The target was a precorrin-2 dehydrogenase/sirohydrochlorin ferrochelatase family protein from Thiomicrorhabdus chilensis, possibly a single domain of it: MEHLPILVNLKGKHCLVVGGGEEAANKADLLIRAGAILTVIAPHMSEAMRKHLSAGHIVWDIEQFSAEAMSHVPRPCFVVSVAENASINRAVARYCQQHHILVSLLGEREQSNFLFFNED

The starting binder was an antibody Fv: VH: QVQLQESGGGLVNLGGSMTLSCVASGFTLRNYYMSWVRQTPEKTLELVAAISAVLAKPYYPDTLKGRVTISRDNAKKTLYLQMSSLNFEDTALYYCARDNMEQLTMDYWGQGTTVTVSS VL: DIELTQSPPSLPVSLGDQVSISCRSSQSLLDRDGDINLHWYLQKPGQSPKLVIYKVSDRASGVPDRFSGSGSGTDFTLKISRVAAEDLGLYFCSQRDMYWTTFGSGTKLEIK

Predicted complex (target, then binder):
Amino acid sequence: MEHLPILVNLKGKHCLVVGGGEEAANKADLLIRAGAILTVIAPHMSEAMRKHLSAGHIVWDIEQFSAEAMSHVPRPCFVVSVAENASINRAVARYCQQHHILVSLLGEREQSNFLFFNED
Amino acid sequence: QVQLQESGGGLVNLGGSMTLSCVASGFTLRNYYMSWVRQTPEKTLELVAAISAVLAKPYYPDTLKGRVTISRDNAKKTLYLQMSSLNFEDTALYYCARDNMEQLTMDYWGQGTTVTVSS
Amino acid sequence: DIELTQSPPSLPVSLGDQVSISCRSSQSLLDRDGDINLHWYLQKPGQSPKLVIYKVSDRASGVPDRFSGSGSGTDFTLKISRVAAEDLGLYFCSQRDMYWTTFGSGTKLEIK
């Protein structure tokens, strides 16, 4: 399997992170540095992610992800899922496939459309 | 600089309908949970409806579900509450409020708009 | 289904008094993240509610240090060490469970 390394400018682009833990915060940091307008969907949030919230870099929806809830959300160009529950990650993957959205699923290399640099 | 201005209250007949509005300024409306909270003549506070941030998911108490609708128009910076099948218990002062997502509090409230249900 | 019971419902005071207001919840308010989302609001006569204390003990911006909050589990207390005229009004505790907010029954702080 081959991957194409690219540099992406996400300034003004909507991105979505599903999950609020430490790994979600690390991915959020990369998206924020690339200029993304970032929404985080999670029922709770780690201290690291709360730093992004306090800095005004993310918008938080206190929810579990569901495809039904996405009907009012501006279409994200990238989605990153780091949910605790594998069924949530599968729901995110299905949603992104159906809407032709590029997705990265932590720990699911085969189902991800993109990976972060140095991610195995 | 955050301001919330409710309007649309007044006298309404039993069984009637009405729509309340809340004009927001000084912040990006879609980034915040927003709520309608009412204060009864007995001064009791109760949640009427809430709407989530980007997902715009509405939440209603079971006792009001089916006869209230919360919505917002981000372009007009306006939050709405539609109420139908009004009864005497709906007589109250209705506030809109903005959540602080870090504290999980309601950090800004409007001045309120009064709804009075009569026969 | 969380209920908040405040006591007393009315608290007559003299300026300079030390007072305590109690809020009891029907169940533990400790959330999954280890936080307790129990808050206190003051509604002065003719005004909308304003936040005084959040998350049990943290003072909101601009709130003087004569206000303090404490408690755990189901029992919570707001203390005012020296009541000033601007402290008079109706006090509510509230709790937040994700998107659900409920309010206590209220305690009116008024001059004897």

Binder residues are prefixed HC (heavy chain) or LC (light chain), and residues without a prefix belong to the target. Numbering is sequential along each chain and follows no antibody scheme. All structures and binding outcomes were computed predictions, and none was measured.

In the starting model, the backbone of CDR-H2 hydrogen-bonded to Asp61 on a target strand, placing HC Val54 and HC Leu55 against a largely nonpolar patch of Thr39, Ile41, Val59, Ala69 and Val73. HC Tyr33, HC Met101 and LC Met98 gathered around Ile62, while HC Lys57 and HC Tyr59 engaged Glu63. CDR-H3 also reached the helical residue Ser54, and CDR-L1 met His44 and Arg50. Each variant was built on and compared with the reference, meaning the best design up to that point.

With HC Leu55Phe and HC Glu102Val, the binder was predicted to bind more avidly than the starting design. HC Phe55 kept the backbone hydrogen bond to Asp61 and extended to Phe65 and Met70. HC Val102 gave up the glutamate's hydrogen bond to Ser54 but lay against both Leu53 and Ser54. Better coverage of nonpolar surface probably outweighed contacts lost elsewhere with His44 and Ile62, although neither mutation could be credited alone. Both were carried forward.

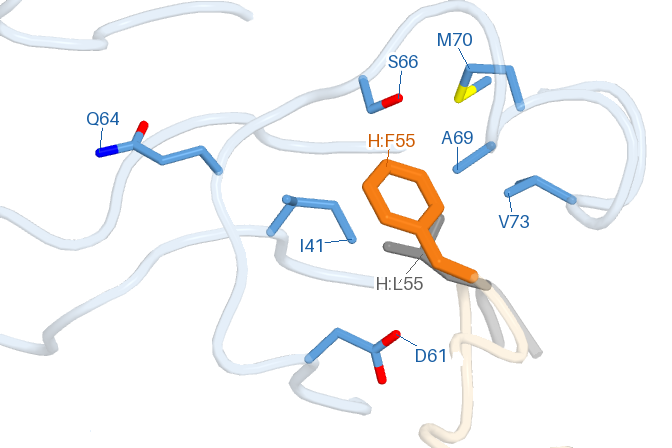
HC Leu55Phe, with the old side chain in gray, the new one in orange and target residues, including Ile41, Asp61, Met70 and Val73, in blue. Only one of the repeated predictions is pictured each time, with dashes for its possible hydrogen bonds; the description keeps to bonds found in a majority of the models.

Following LC Asp35Tyr, the binder was expected to bind more tightly than the reference. The aspartate had paired with Arg50 in the starting model but had no persistent partner in the reference. The tyrosine rested against Arg50, plausibly because an aromatic ring offers a broad face to the long arginine side chain. Elsewhere, HC Tyr33 regained its packing with Ile62, and HC Phe55 reached Leu16 and Thr39. This variant became the reference.

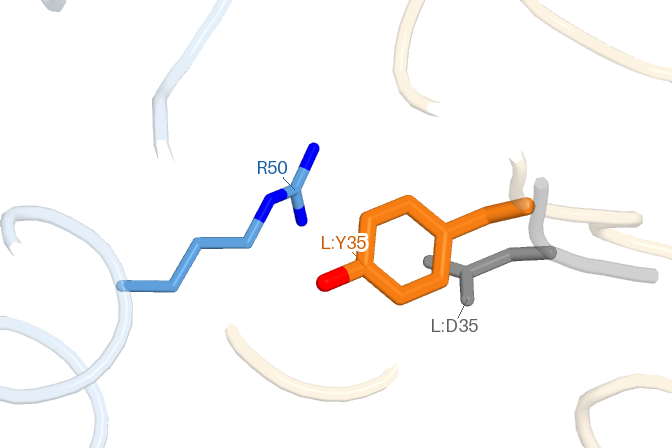
LC Asp35Tyr, shown with target Arg50.

According to the prediction, the variant combining HC Lys57Thr and LC Tyr35Ala bound about as well as the reference. A hydrogen bond from HC Thr57 replaced the salt bridge to Glu63, and LC Ala35 did not reach Arg50. A new hydrogen bond from HC Ser52 to Glu63 may have helped offset these losses, but the two mutations' effects could not be separated. Neither was kept.

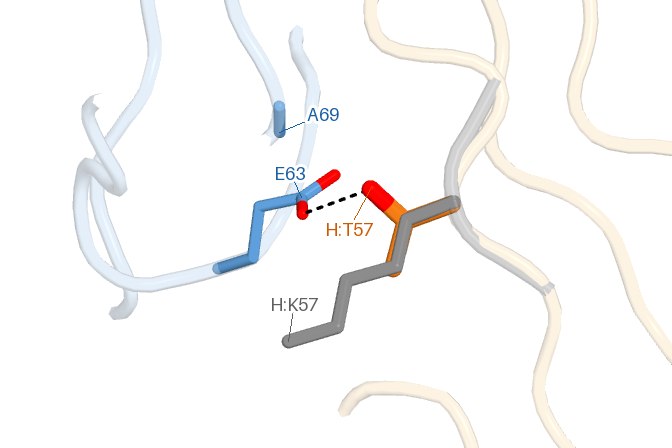
HC Lys57Thr, shown with target Glu63 and Ala69.

When LC Met98Leu was made, modelled binding stayed about level. The methionine had touched Pro43 and Ile62, whereas the shorter, branched leucine touched only Ile62. The Pro43 contact therefore seemed to contribute little, and the reference was unchanged.

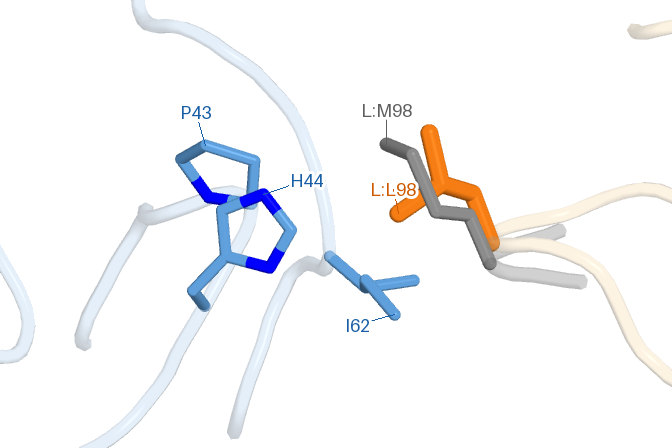
LC Met98Leu, shown with target Pro43, His44 and Ile62.

With HC Tyr59Leu, the binder was predicted to bind much as before. Leucine lacks the hydroxyl that had hydrogen-bonded to Glu63, and it found no other lasting contact. That bond appeared dispensable, perhaps because HC Lys57 still paired with the same carboxylate. The mutation was not adopted.

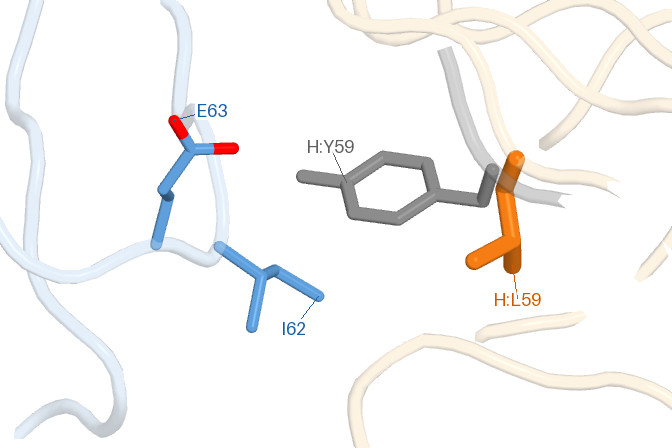
HC Tyr59Leu, shown with target Ile62 and Glu63.

Following HC Leu104Val, the binder was expected to bind less tightly. The leucine had only grazed Trp60 and Ile62, and the valine lost even that. LC Met98 also left Pro43, while LC Lys55 was no longer close to the like-charged Arg50. These small changes did not readily explain the decline, and the leucine may instead have supported the shape of CDR-H3. It was retained.

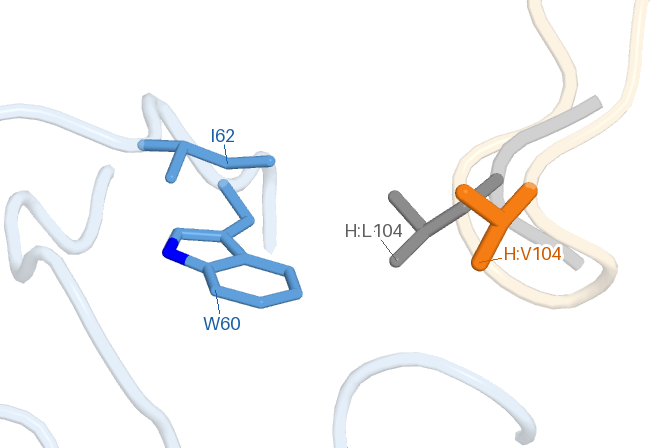
HC Leu104Val, shown with target Trp60 and Ile62.

According to the prediction, the variant with HC Ala53Gly and HC Tyr59Phe bound far worse than the reference. HC Gly53 preserved the backbone hydrogen bond to Asp61, and HC Phe59 lay against Glu63 without hydrogen-bonding to it. Nearby, HC Val54 lost Val59, and HC Phe55 exchanged Leu16 and Thr39 for Phe65 and Ser66. Because leucine had been tolerated at HC position 59, a loosening of CDR-H2 by glycine was the likelier cause, though it was not tested alone. Both mutations were discarded.

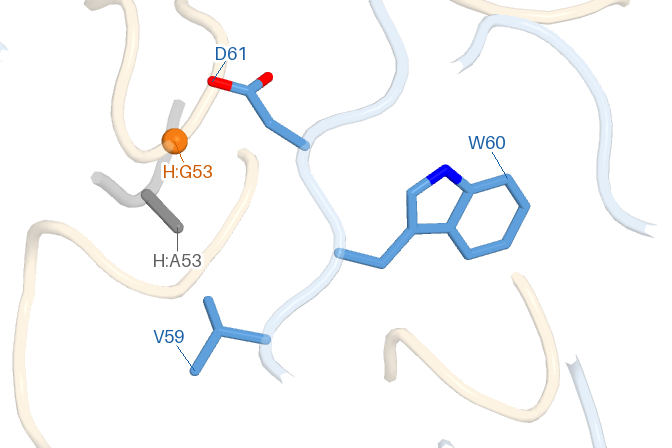
HC Ala53Gly, shown with target Val59, Trp60 and Asp61.

When LC Tyr99Asn was introduced, computed binding went up. The tyrosine had made only glancing contact with Ile62, whereas the asparagine packed against that residue and hydrogen-bonded to its backbone. A compact amide apparently suited this exposed stretch of main chain better than a bulky ring. Although HC Ala56 lost contact with His72, the variant became the reference.

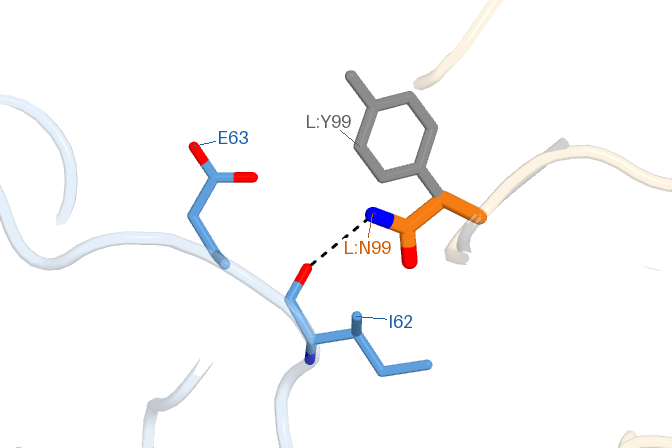
LC Tyr99Asn, shown with target Ile62 and Glu63.

With HC Phe55Tyr and HC Tyr59Asp, the binder was predicted to bind about as avidly as the reference. HC Tyr55 gained hydrogen bonds to the backbone of Gln64 and Ser66 but no longer reached Leu16 or Thr39, and HC Asp59 lost the hydrogen bond to Glu63. The gains and losses may have roughly cancelled. Neither mutation was carried forward.

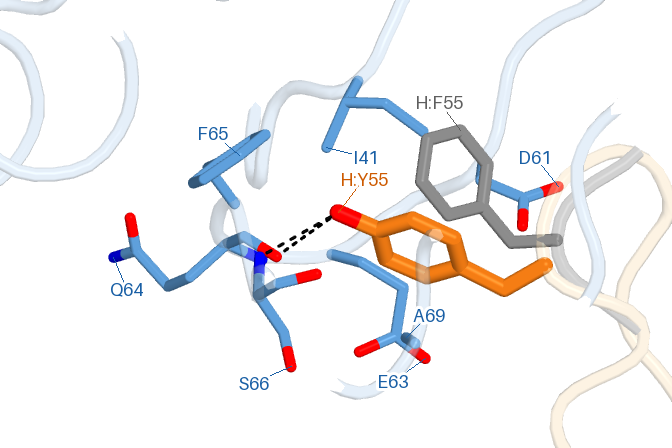
HC Phe55Tyr, shown with target residues including Ile41, Gln64, Ser66 and Ala69.

Following HC Ala53Ser, the binder was expected to bind about as tightly as before. The serine kept the backbone bond to Asp61 and added hydrogen bonds to Asp61 and the Trp60 backbone. These brought no clear benefit, possibly because they only repaid the cost of removing water from the hydroxyl. The alanine remained.

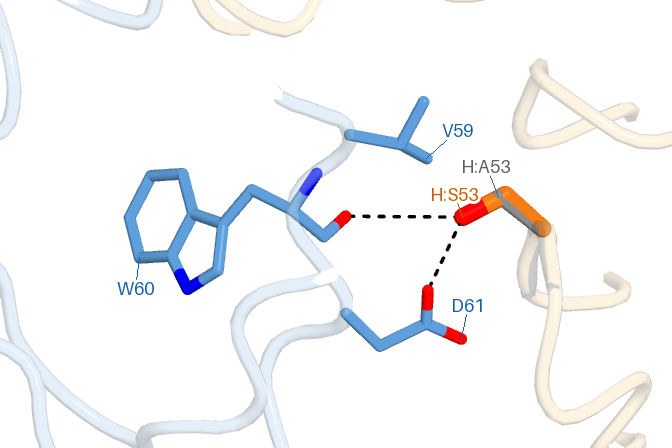
HC Ala53Ser, shown with target Val59, Trp60 and Asp61.

According to the prediction, the LC Met98Leu variant, now made alongside LC Asn99, bound much like the reference. Leucine again kept Ile62 and lost Pro43, and HC Ala56 regained His72. The new neighbour thus did not appear to alter this position's tolerance, and the methionine stayed.

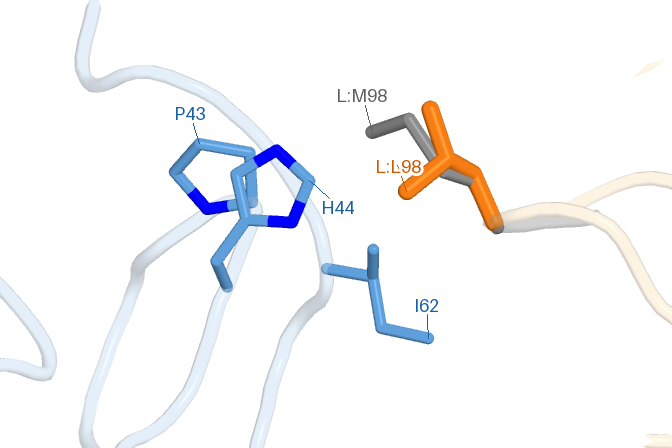
LC Met98Leu, shown with target Pro43, His44 and Ile62.

When LC Arg32Gln was made, modelled binding held roughly steady. Glutamine preserved the packing against His44 but, being neutral, could not maintain the salt bridge to Glu84. That ion pair seemed to add little, as is common for charges accessible to water. The reference was unchanged.

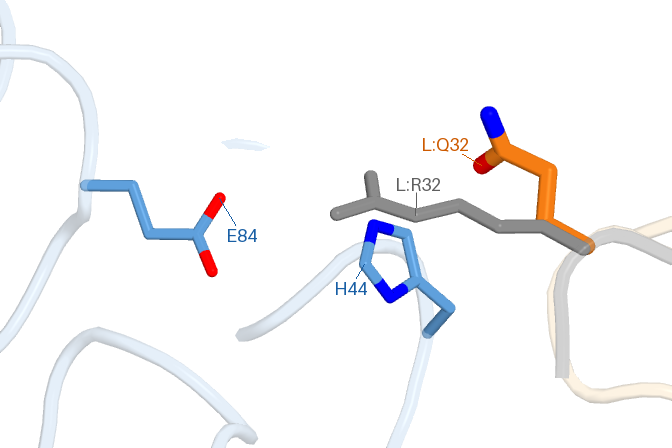
LC Arg32Gln, shown with target His44 and Glu84.

With LC Asn99Asp, the binder was predicted to bind less avidly. Aspartate is nearly the same shape as asparagine, yet it lost the hydrogen bond to the Ile62 backbone and only brushed that residue. This suggested a need for the amide's hydrogen-bond donor, and a negative charge near Glu63 may have added a penalty. New contacts elsewhere with Arg50, His72 and Val73 did not compensate, and the asparagine was kept.

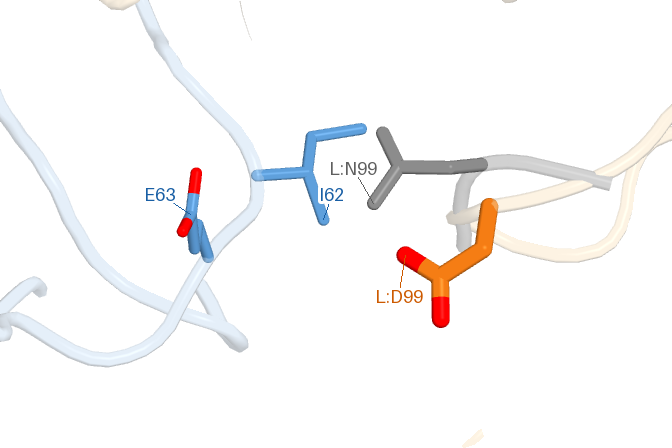
LC Asn99Asp, shown with target Ile62 and Glu63.

Following HC Ser52Asn and HC Ala56Pro, the binder was expected to bind far less tightly. HC Ser52 had hydrogen-bonded to Asp61, whereas the larger asparagine merely lay against it. HC Pro56 met His72 in place of the alanine's marginal contact with Asp61. The lost hydrogen bond, proline's restriction of the loop backbone, or both could have been responsible. The variant was set aside.

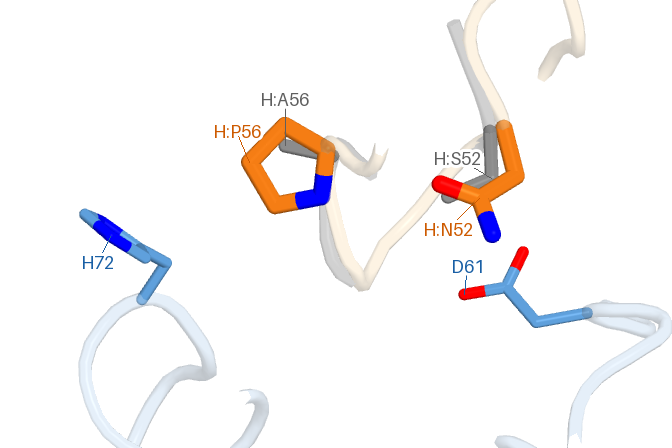
HC Ser52Asn and HC Ala56Pro, shown with target Asp61 and His72.

According to the prediction, the variant carrying HC Leu104Ile and LC Asp33Lys bound worse than the reference. LC Asp33 had packed against His44, hydrogen-bonded to the Met45 backbone and formed a salt bridge with Arg50, but the lysine kept only a faint contact with Met45. HC Ile104 still grazed Trp60 but no longer Ile62. Charge reversal beside Arg50 was a plausible cause, although the earlier valine result suggested that a β-branched residue at HC position 104 could also have contributed. Neither mutation was retained.

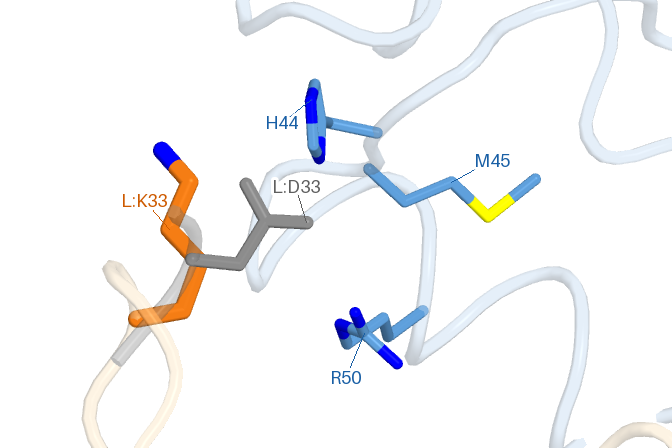
LC Asp33Lys, shown with target His44, Met45 and Arg50.

When HC Phe55Trp and LC Asn99Leu were made together, computed binding fell sharply. The tryptophan stayed on the nonpolar patch but traded Leu16 and Thr39 for Glu63 and Phe65. The leucine, like aspartate before it, lost the hydrogen bond to the Ile62 backbone. That loss probably mattered, and the larger indole may also have fitted poorly, but their shares were unresolved. The reference stood.

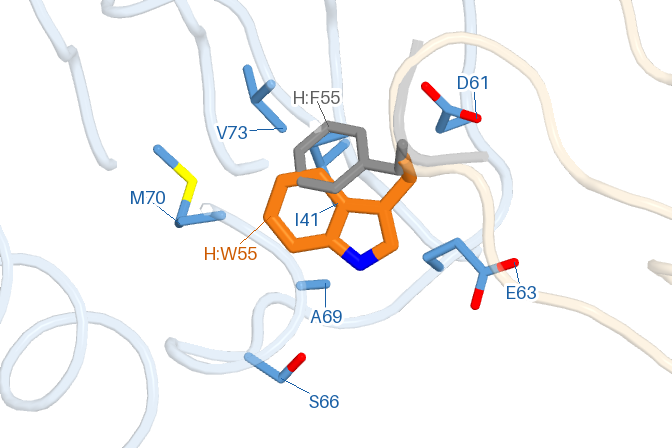
HC Phe55Trp, shown with target residues including Ile41, Glu63, Met70 and Val73.

With HC Ser52Glu, the binder was predicted to bind far less avidly. The complex could not be modelled reliably, so no new contacts could be assigned. Replacing a small hydrogen-bonding partner of Asp61 with a longer, negatively charged side chain presumably caused both crowding and repulsion. The serine was kept.

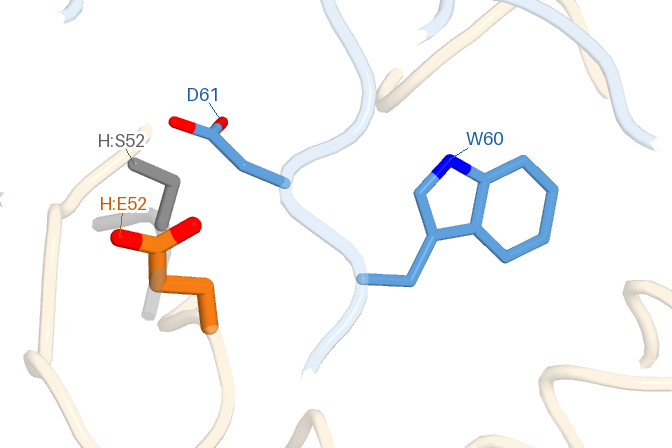
HC Ser52Glu, shown with target Trp60 and Asp61.

The best design overall combined HC Leu55Phe, HC Glu102Val, LC Asp35Tyr and LC Tyr99Asn. Its interface was modelled with confidence, and it was predicted to bind far better than the starting design. Its sequence was: VH: QVQLQESGGGLVNLGGSMTLSCVASGFTLRNYYMSWVRQTPEKTLELVAAISAVFAKPYYPDTLKGRVTISRDNAKKTLYLQMSSLNFEDTALYYCARDNMVQLTMDYWGQGTTVTVSS VL: DIELTQSPPSLPVSLGDQVSISCRSSQSLLDRDGYINLHWYLQKPGQSPKLVIYKVSDRASGVPDRFSGSGSGTDFTLKISRVAAEDLGLYFCSQRDMNWTTFGSGTKLEIK

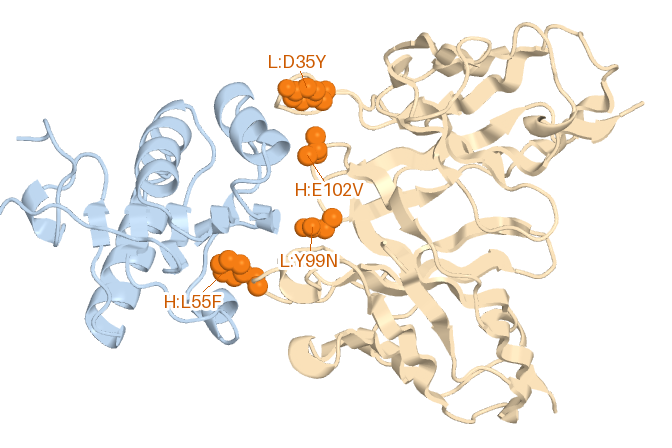
The whole final complex, with the target in pale blue, the binder in pale orange and the side chains that differ from the start as orange spheres.

Taken together, the predictions favored a binder anchored on the target strand at Asp61 and Ile62. At Asp61, they favored the small hydroxyl of HC Ser52, backbone hydrogen bonds from HC positions 53 to 55, and alanine or serine at HC position 53. At Ile62, they favored the neutral amide of LC Asn99, alongside HC Tyr33 and HC Met101, which were never varied. Around this core, the preferred design placed phenylalanine at HC position 55 on the patch around Ile41, Met70 and Val73, and valine at HC position 102 against Leu53, although these two were introduced only as a pair. Arg50 was best matched by an aromatic ring at LC position 35 with an acidic residue at LC position 33.

Predicted binding was more tolerant of changes at HC position 59 and LC positions 32 and 98, and extra hydrogen bonds did not by themselves ensure a gain. The predictions disfavored acidic side chains at HC position 52 and LC position 99, both near target carboxylates, and the shortening of HC Leu104 to valine. With less certainty, because the evidence came from paired mutations, they also argued against glycine or proline in CDR-H2, asparagine at HC position 52, tryptophan at HC position 55, leucine at LC position 99 and a positive charge at LC position 33.